Side-chain swaps in a nanobody against a DUF503 protein

The target is a DUF503 domain-containing protein from Thermotogota, or possibly one domain of it: MNKPVCCKYEVTLRVDGLFSLKSKRSLVGRLKTVLGTRWKVCVCESHRQDDLKYIGLTIAYLASTRNQAEDILHRLGVALEEESNGIIESSELSTC

The starting binder is a nanobody (VHH) of 112 residues: EVQLVESGGGLVQAGGSLRLSCVASGITGRLYYMAWYRQPPGNERDWVATILFSYKTYADSVKGRFTVSRDNAKNTLYLQMNSLEPEDTATYYCWDRQRNIWGQGTLVTVSS

Predicted structure:
Amino acid sequence: MNKPVCCKYEVTLRVDGLFSLKSKRSLVGRLKTVLGTRWKVCVCESHRQDDLKYIGLTIAYLASTRNQAEDILHRLGVALEEESNGIIESSELSTC
Amino acid sequence: EVQLVESGGGLVQAGGSLRLSCVASGITGRLYYMAWYRQPPGNERDWVATILFSYKTYADSVKGRFTVSRDNAKNTLYLQMNSLEPEDTATYYCWDRQRNIWGQGTLVTVSS
């Protein structure tokens, strides 16, 4: 099991207290910057772009093992909730 | 002082169902990264299922028969076990992976 795992993590965050799309875009930008600089991941906003209650992200990364893929997903999820002051409502991991 | 306590085990006939519970006490925060393991008599502890936020994954031997779920309001992890087979006989343990804490186990016996 030494084959690298290519991971796609789709996540929906529920965030209260956003009153404009401008405020949401600022938060999304900060989340992308934190994840991109602190982690070995690529991030894009992939869904719920016009919904003030939710942020939809897709995150891509490589892992050495399935266990590492899940450990990274856990740490990414915690970081997302801390930086957004929100709650992860859905998480989906797929591998290639 | 964090503790995990499993319950819901017992004797059941093949083809039957059980729901196991794992109640967490003394925790601060939420239960994100939890798993079920089982130890058949005389064997090593085997992975059964993982729940990570809302992402769920299962061992091949239990896919389609077992379902893991979590109720964060009650700090409780569940394992719904359907279509039980004698090979499912084991002591079932819950594991809080983020805190590295194990429960004491609950025995499930499946008779033919």
């Amino acid at each position: 099991m030494n084959k690298p795992v290519c991971c796609k993590y789709e996540v929906t965050l529920r965030v209260d207290g956003l009153f404009s799309l401008k405020s949401k875009r600022s938060l999304v930008g900060r989340l992308k910057t934190v994840l991109g600089t602190r982690w070995k991941v690529c991030v894009c906003e992939s869904h719920r772009q016009d919904d003030l209650k939710y942020i939809g992200l897709t995150i891509a990364y490589l892992a050495s093992t399935r266990n590492q893929a899940e450990d990274i997903l856990h740490r990414l999820g915690v970081a997302l909730e801390e930086e957004s002051n929100g709650i992860i409502e859905s998480s989906e991991l797929s591998t290639c | 002082e964090v503790q995990l306590v499993e319950s819901g085990g017992g004797l059941v006939q093949a083809g039957g169902s059980l729901r196991l519970s794992c109640v967490a006490s003394g925790i601060t925060g939420r239960l994100y990264y939890m798993a079920w393991y089982r130890q058949p008599p005389g064997n090593e502890r085997d992975w059964v299922a993982t729940i990570l936020f809302s992402y769920k994954t299962y061992a091949d031997s239990v896919k389609g028969r077992f379902t893991v779920s979590r109720d964060n309001a009650k700090n409780t992890l569940y394992l719904q076990m359907n279509s039980l087979e004698p090979e499912d006989t084991a002591t079932y343990y819950c594991w809080d992976r983020q805190r590295n804490i194990w429960g004491q186990g609950t025995l499930v016996t499946v008779s033919s």

The site combines a helical surface, running from target Arg66 to Glu81, with strand residues Tyr9, Ile87, Ile88 and Ser90 to Leu93. It offers acidic side chains at Glu70, Asp71 and Glu81, and nonpolar surface around Leu73, Gly77, Val78 and Ile88. The nanobody meets it with all three binding loops: Arg30, Tyr32 and Tyr33 in CDR1, Leu52 through Tyr55 in CDR2, and Arg97 in CDR3. Numbering is sequential along each chain and follows no antibody scheme. All structures and outcomes here are model predictions, and none comes from an experiment.

Trial 1 swaps binder Phe53 to Tyr in the starting design. The original ring rests against target Leu73, His74, Gly77 and Ile88. The swap is strongly disfavored by the calculation. The variant cannot be placed reliably on the target, perhaps because the added hydroxyl is costly to bury in a largely nonpolar patch.

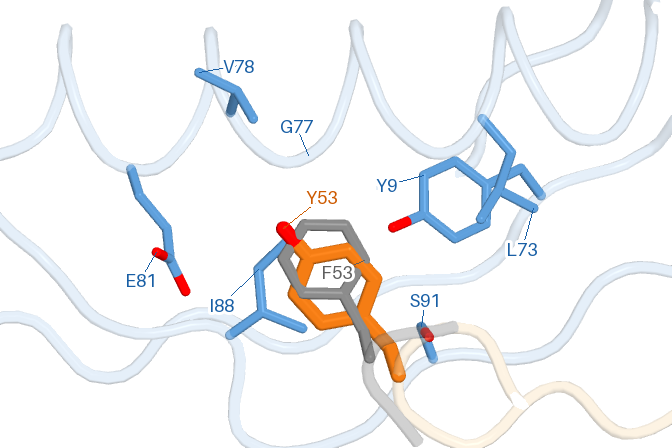
Binder Phe53 to Tyr near target Leu73, Gly77 and Ile88, with the old side chain gray, the new one orange and target residues blue. Only one of the repeated predictions is pictured each time, with dashes for its possible hydrogen bonds; the text follows the consensus of the predictions, so the two can differ.

Trial 2 changes binder Tyr55 to Phe. The tyrosine hydrogen bonds to target Arg66 and lies against Ser91 and Leu93. This is expected to reduce affinity sharply, and the binding geometry becomes uncertain. Only the hydroxyl is removed, which suggests that its bond matters while an aromatic ring occupies this position.

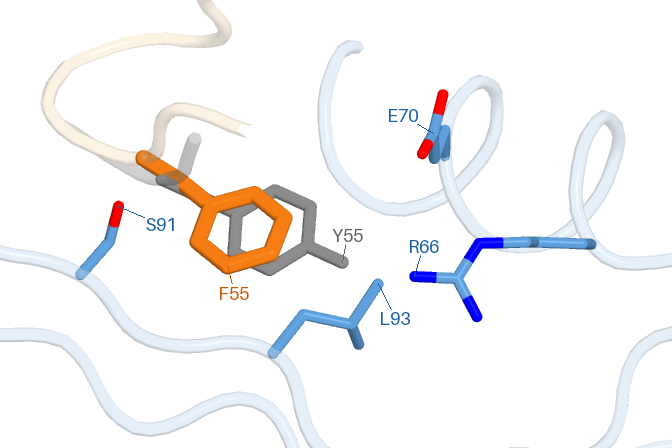
Binder Tyr55 to Phe, with target Arg66, Ser91 and Leu93.

Trial 3 pairs binder Phe53 to Asn with Gln98 to Leu. Phe53 covers the patch around target Leu73, while Gln98, in CDR3, only grazes target His74. The calculation strongly disfavors the pair and finds no dependable arrangement. Trading a broad ring for a small amide plausibly costs nonpolar contact, but the two effects cannot be separated.

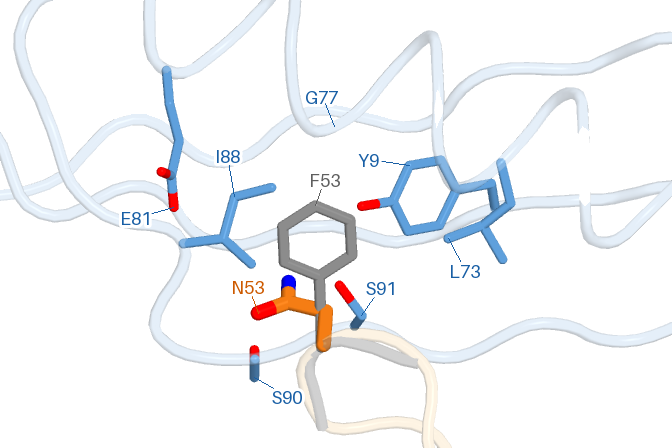
Binder Phe53 to Asn, laid onto the earlier design's pose, near target Leu73, Gly77 and Ile88.

Trial 4 swaps binder Leu52 to Phe, where the leucine nestles against target Glu70, Leu73 and His74. A large loss of affinity is expected. No trustworthy contacts emerge, though a rigid ring may be too bulky this close to the helix.

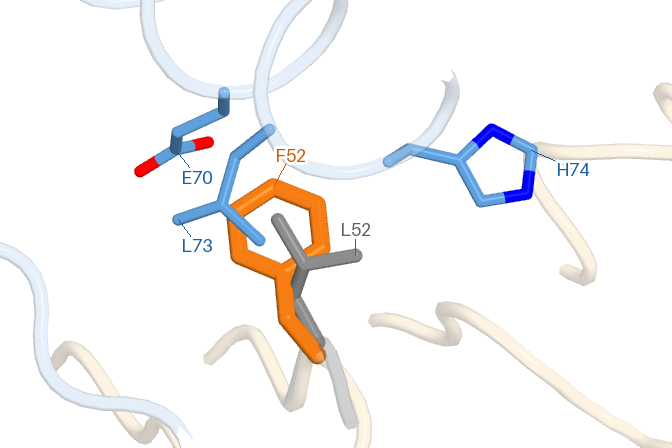
Binder Leu52 to Phe, laid onto the earlier design's pose, beside target Glu70, Leu73 and His74.

Trial 5 combines binder Tyr33 to Lys and Phe53 to Arg. Tyr33 touches target Glu70 and His74 and hydrogen bonds to Asp71; binder Phe53 sits on the nonpolar patch. The combination is heavily disfavored by the calculation, and its placement is unresolved. The nearby target acids apparently do not compensate for replacing both rings with flexible, positive chains.

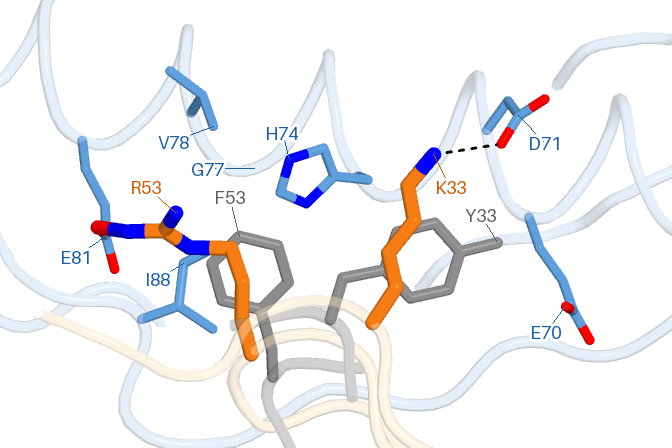
Binder Tyr33 to Lys and Phe53 to Arg, with target Glu70, Asp71, His74 and Ile88.

Trial 6 changes binder Tyr32 to Arg. The tyrosine leans on target Val78 and Glu81 and hydrogen bonds to the latter. The swap is favored by the calculation. Arg32 keeps the Val78 contact and forms a salt bridge with Glu81, while binder Gln98 settles against target His74 with a new hydrogen bond. Arginine probably suits this spot because its hydrocarbon stem can meet the valine while its charged tip pairs with the acid. This variant becomes the running best.

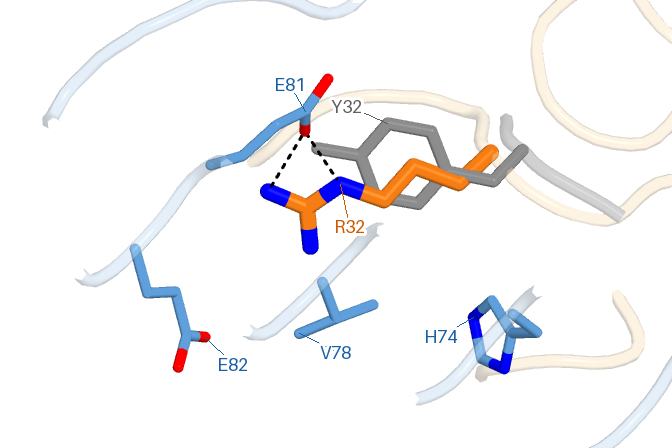
Binder Tyr32 to Arg, with target His74, Val78 and Glu81.

Trial 7 makes binder Phe53 to Tyr with Arg32 in place. Here the phenylalanine reaches target Val78 and Glu81 as well as its earlier partners. The swap is expected to reduce affinity greatly. The complex is again poorly defined, so Arg32 does not seem to make the hydroxyl easier to accommodate.

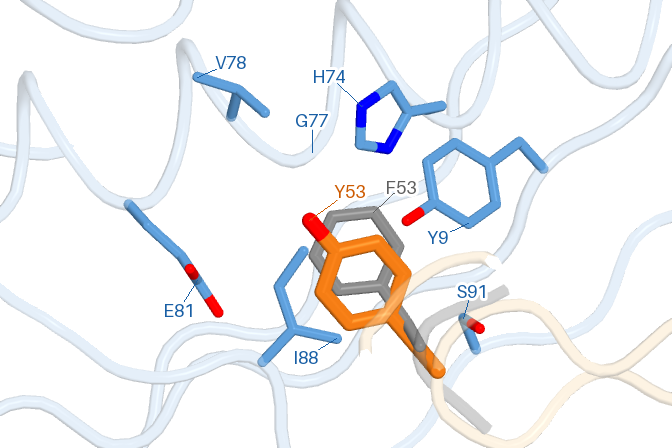
Binder Phe53 to Tyr, with target Gly77, Val78, Glu81 and Ile88.

Trial 8 swaps binder Arg32 to Tyr and Arg97 to Lys. These arginines form salt bridges with target Glu81 and Asp71, respectively. The calculation disfavors the pair by a wide margin. Tyr32 recovers its original contacts, Lys97 merely brushes target Glu70, and binder Gln98 loses its hydrogen bond to target His74. Losing both bridges is a likely cause, with each swap's share unknown.

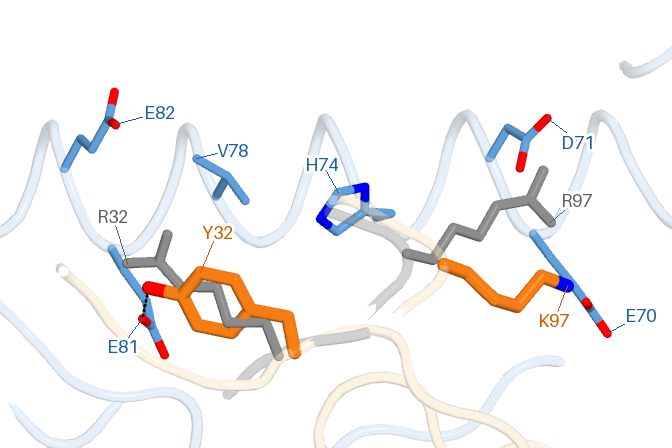
Binder Arg32 to Tyr and Arg97 to Lys, with target Glu70, Asp71, Val78 and Glu81.

Trial 9 changes binder Tyr33 to Leu, replacing the residue that contacts target Glu70 and His74 and bonds to Asp71. Expected affinity falls steeply, and no reliable binding mode appears. Leucine offers neither a flat ring nor a hydroxyl, and either could matter on this polar stretch of helix.

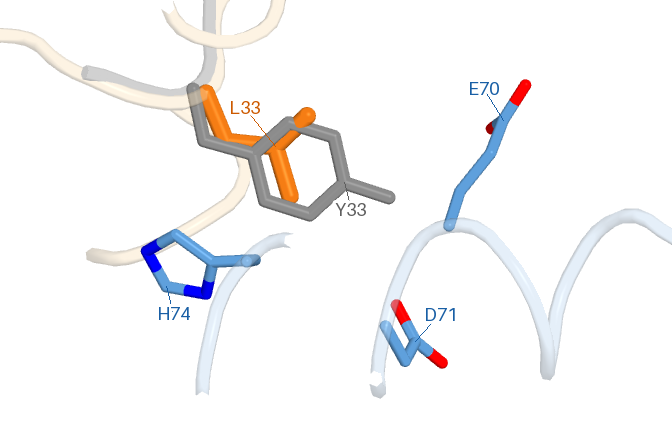
Binder Tyr33 to Leu, with target Glu70, Asp71 and His74.

Trial 10 swaps binder Leu52 to Tyr at its contact with target Glu70, Leu73 and His74. The change is strongly disfavored by the calculation, leaving the nanobody's position in doubt. Together with the phenylalanine result, this suggests limited room for an aromatic ring.

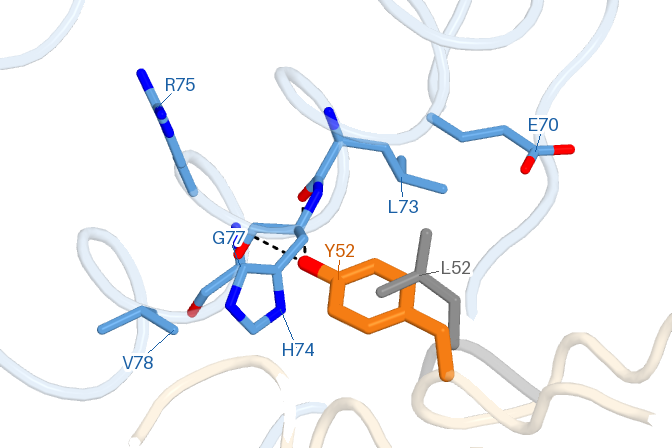
Binder Leu52 to Tyr, with target Glu70, Leu73, His74 and Gly77.

Trial 11 combines binder Thr50 to Tyr and Arg97 to His. Thr50, in CDR2, scarcely reaches target Glu70, while Arg97 pairs with target Asp71. The swaps are expected to reduce affinity substantially, and no credible complex results. A shorter, mostly neutral histidine would probably lose the salt bridge, although crowding by the new tyrosine could also contribute.

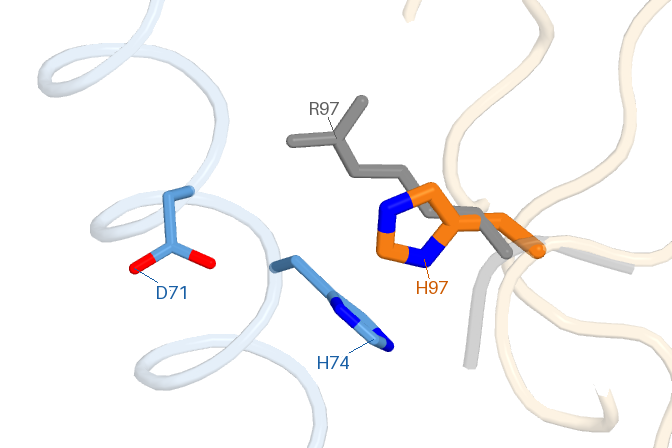
Binder Arg97 to His, with target Asp71 and His74.

Trial 12 changes binder Phe53 to Met. In the running best, the ring spans target Leu73, His74, Gly77, Val78, Glu81 and Ile88. The calculation heavily disfavors the swap and cannot settle on a placement. Methionine is also nonpolar, so the ring's flat shape and rigidity appear to count too.

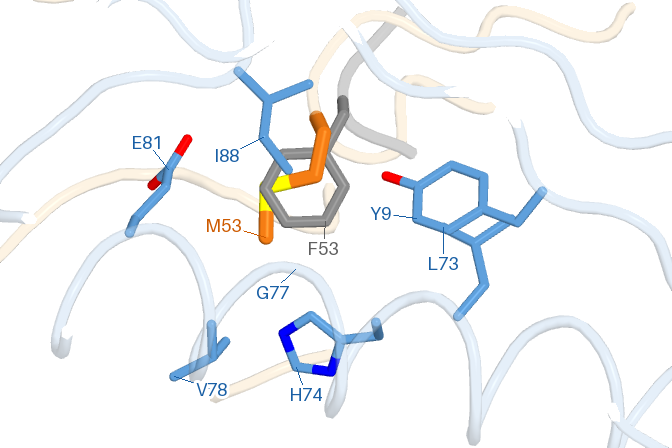
Binder Phe53 to Met, with target Leu73, His74, Gly77 and Ile88.

Trial 13 swaps binder Gln98 to Glu. The glutamine lies against target His74 and hydrogen bonds to it. This is expected to enhance affinity. Glu98 preserves both interactions, and binder Tyr33 makes closer contact with target Asp71. A carboxylate may be a better partner for histidine, particularly if that ring carries some positive charge, but the contacts alone say little about the gain. Glu98 joins Arg32 in the running best.

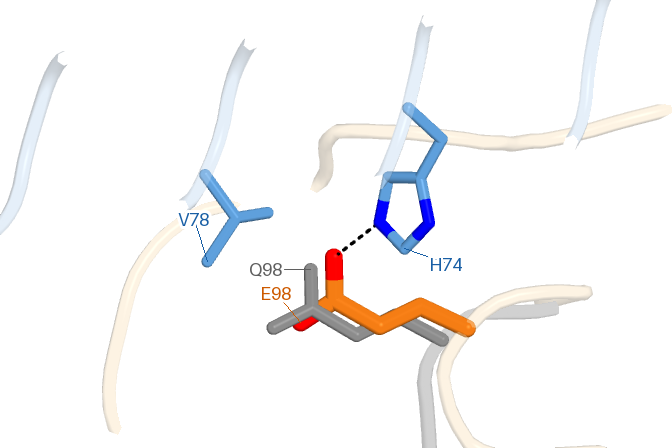
Binder Gln98 to Glu, with target His74 and Val78.

Trial 14 pairs binder Tyr33 to Gln with Tyr55 to Thr. The first tyrosine engages target Glu70, Asp71 and His74; the second bonds to target Arg66 and lies along Ser91, Glu92 and Leu93. The pair is strongly disfavored by the calculation. Its contacts cannot be assigned with confidence, but shrinking both side chains plausibly removes too much interface.

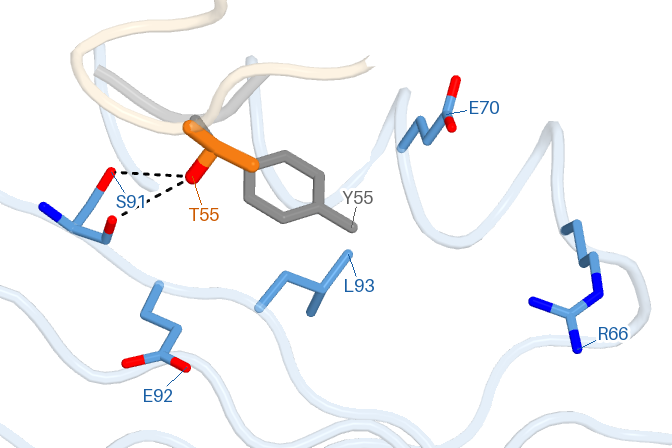
Binder Tyr55 to Thr, with target Arg66, Ser91, Glu92 and Leu93.

Trial 15 makes binder Phe53 to Tyr alongside Arg32 and Glu98. The phenylalanine here touches target Leu73, His74, Gly77 and Ile88. Affinity is expected to drop sharply. This time the contacts are readable: Tyr53 hydrogen bonds to the backbone of target Val78 and reaches Ser91, but leaves His74. Binder Tyr55 trades target Ser91 and Glu92 for Glu70. The new bond seemingly fails to repay the disturbed fit of CDR2.

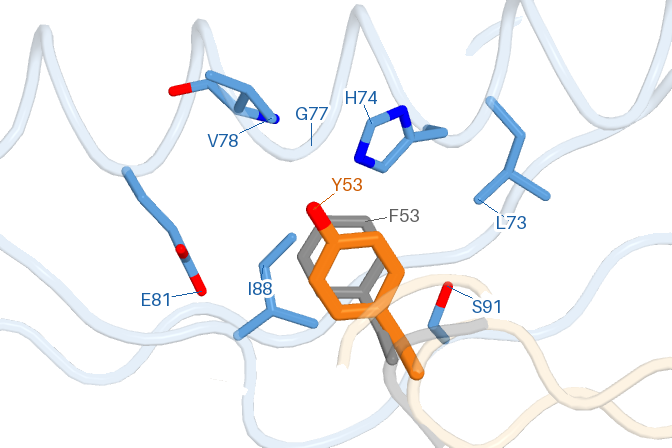
Binder Phe53 to Tyr, with target His74, Val78, Ile88 and Ser91.

Trial 16 combines binder Tyr33 to Met and Leu52 to Tyr. Both old residues touch target Glu70 and His74, with the tyrosine also bonding to Asp71 and the leucine meeting Leu73. The calculation disfavors the combination. The nanobody shifts, putting Met33 against target Glu70, Leu73 and His74, and Tyr52 against Leu73 alone. Binder Arg30 bonds to the target Ile88 backbone, binder Thr50 bonds to target Glu70, and binder Trp47 meets target Arg66. However, binder Phe53 loses target Leu73, His74 and Gly77, which may outweigh those additions.

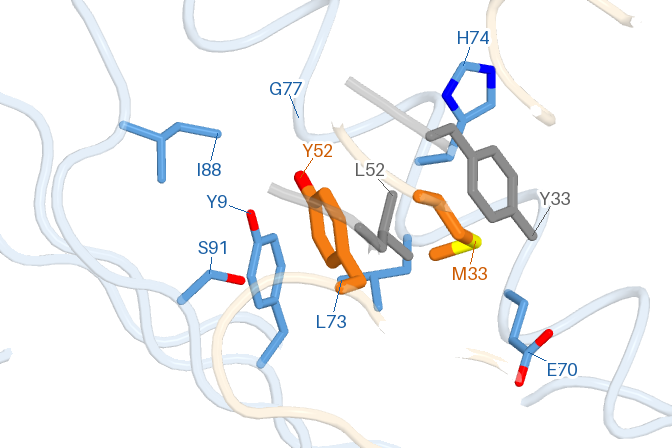
Binder Tyr33 to Met and Leu52 to Tyr, with target Glu70, Leu73, His74 and Gly77.

Trial 17 swaps binder Thr50 to His and Tyr55 to Ile. The threonine makes only glancing contact with target Glu70, while the tyrosine bonds to target Arg66 and covers Ser91 to Leu93. The pair is favored by the calculation. His50 hydrogen bonds to Glu70, and Ile55 fits against target Leu73, Ser91 and Glu92 without the Arg66 bond. Binder Tyr33 loses close packing with target Glu70 and Asp71 but keeps its hydrogen bond. The new polar link, the branched nonpolar contact or both could explain the gain. Both swaps enter the running best.

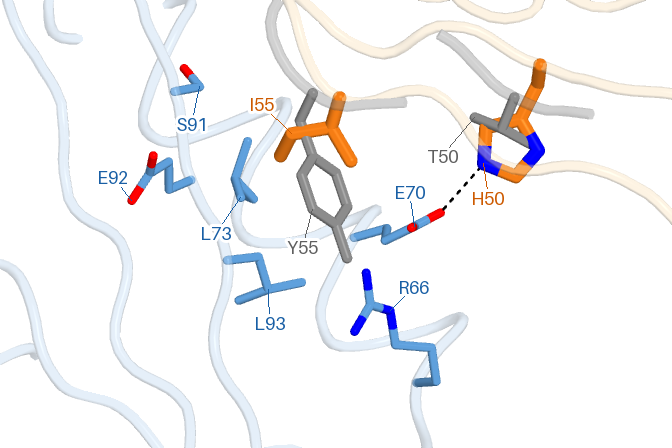
Binder Thr50 to His and Tyr55 to Ile, with target Arg66, Glu70, Leu73, Ser91 and Glu92.

Trial 18 changes binder Arg97 to Lys alone, at the salt bridge with target Asp71. Expected affinity is essentially unchanged. Lys97 keeps the bridge, suggesting that either positive side chain can serve when it reaches the acid, which lysine does not do in the different setting of trial 8. The running best retains Arg97.

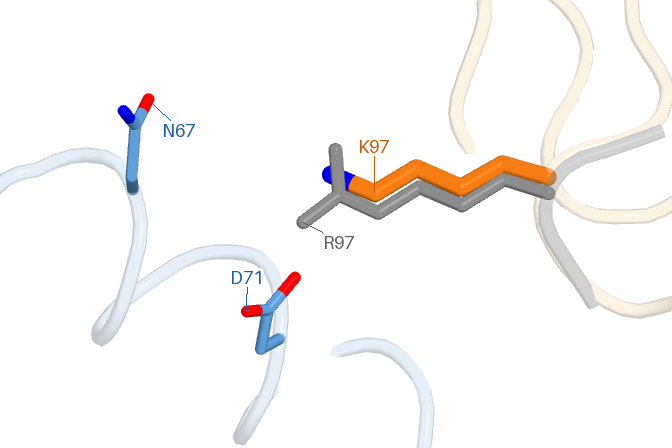
Binder Arg97 to Lys, with target Asn67 and Asp71.

The best design overall carries Tyr32 to Arg, Thr50 to His, Tyr55 to Ile and Gln98 to Glu. The calculation strongly favors it over the start and predicts its interface with confidence.

Its sequence is: EVQLVESGGGLVQAGGSLRLSCVASGITGRLRYMAWYRQPPGNERDWVAHILFSIKTYADSVKGRFTVSRDNAKNTLYLQMNSLEPEDTATYYCWDRERNIWGQGTLVTVSS

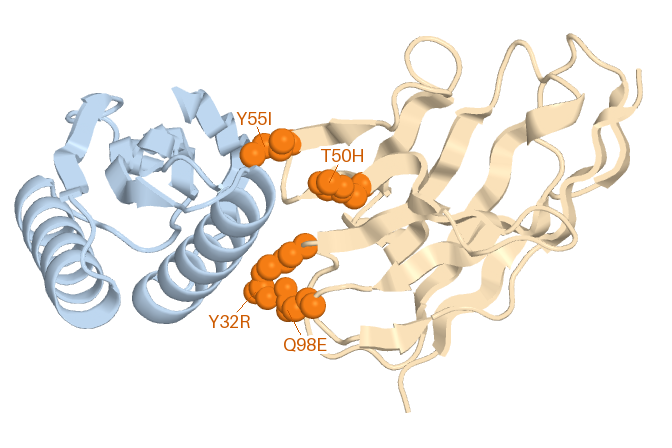
The whole final complex, with the target pale blue, the binder pale orange and side chains that differ from the start as orange spheres.

Against this target, the predictions favor a closely fitted nonpolar center surrounded by matched polar partners. At the center, binder Leu52 and Phe53 together cover target Leu73, His74, Gly77 and Ile88, while binder Tyr33 rests on target His74 and bonds to Asp71. Every variant that alters one of these three binder residues is disfavored.

Around them, the favored design places positive side chains opposite two target acids: binder Arg30 and Arg32 at Glu81, and binder Arg97 at Asp71, where lysine does about as well in the final setting. Binder Glu98 is preferred to glutamine beside target His74. Binder His50 and Ile55 are favored as a pair, supplying a hydrogen bond to target Glu70 and nonpolar contact with target Leu73 and the strand. Binder Ser54 bonds to the target Ser91 backbone, although neither it nor Arg30 is tested by a swap.

The predictions argue against aromatic rings at binder position 52, against a hydroxyl or flexible chain at 53, and against giving up the tyrosine at 33 or simply removing the hydroxyl from Tyr55. They favor new hydrogen bonds and salt bridges where the central fit stays intact.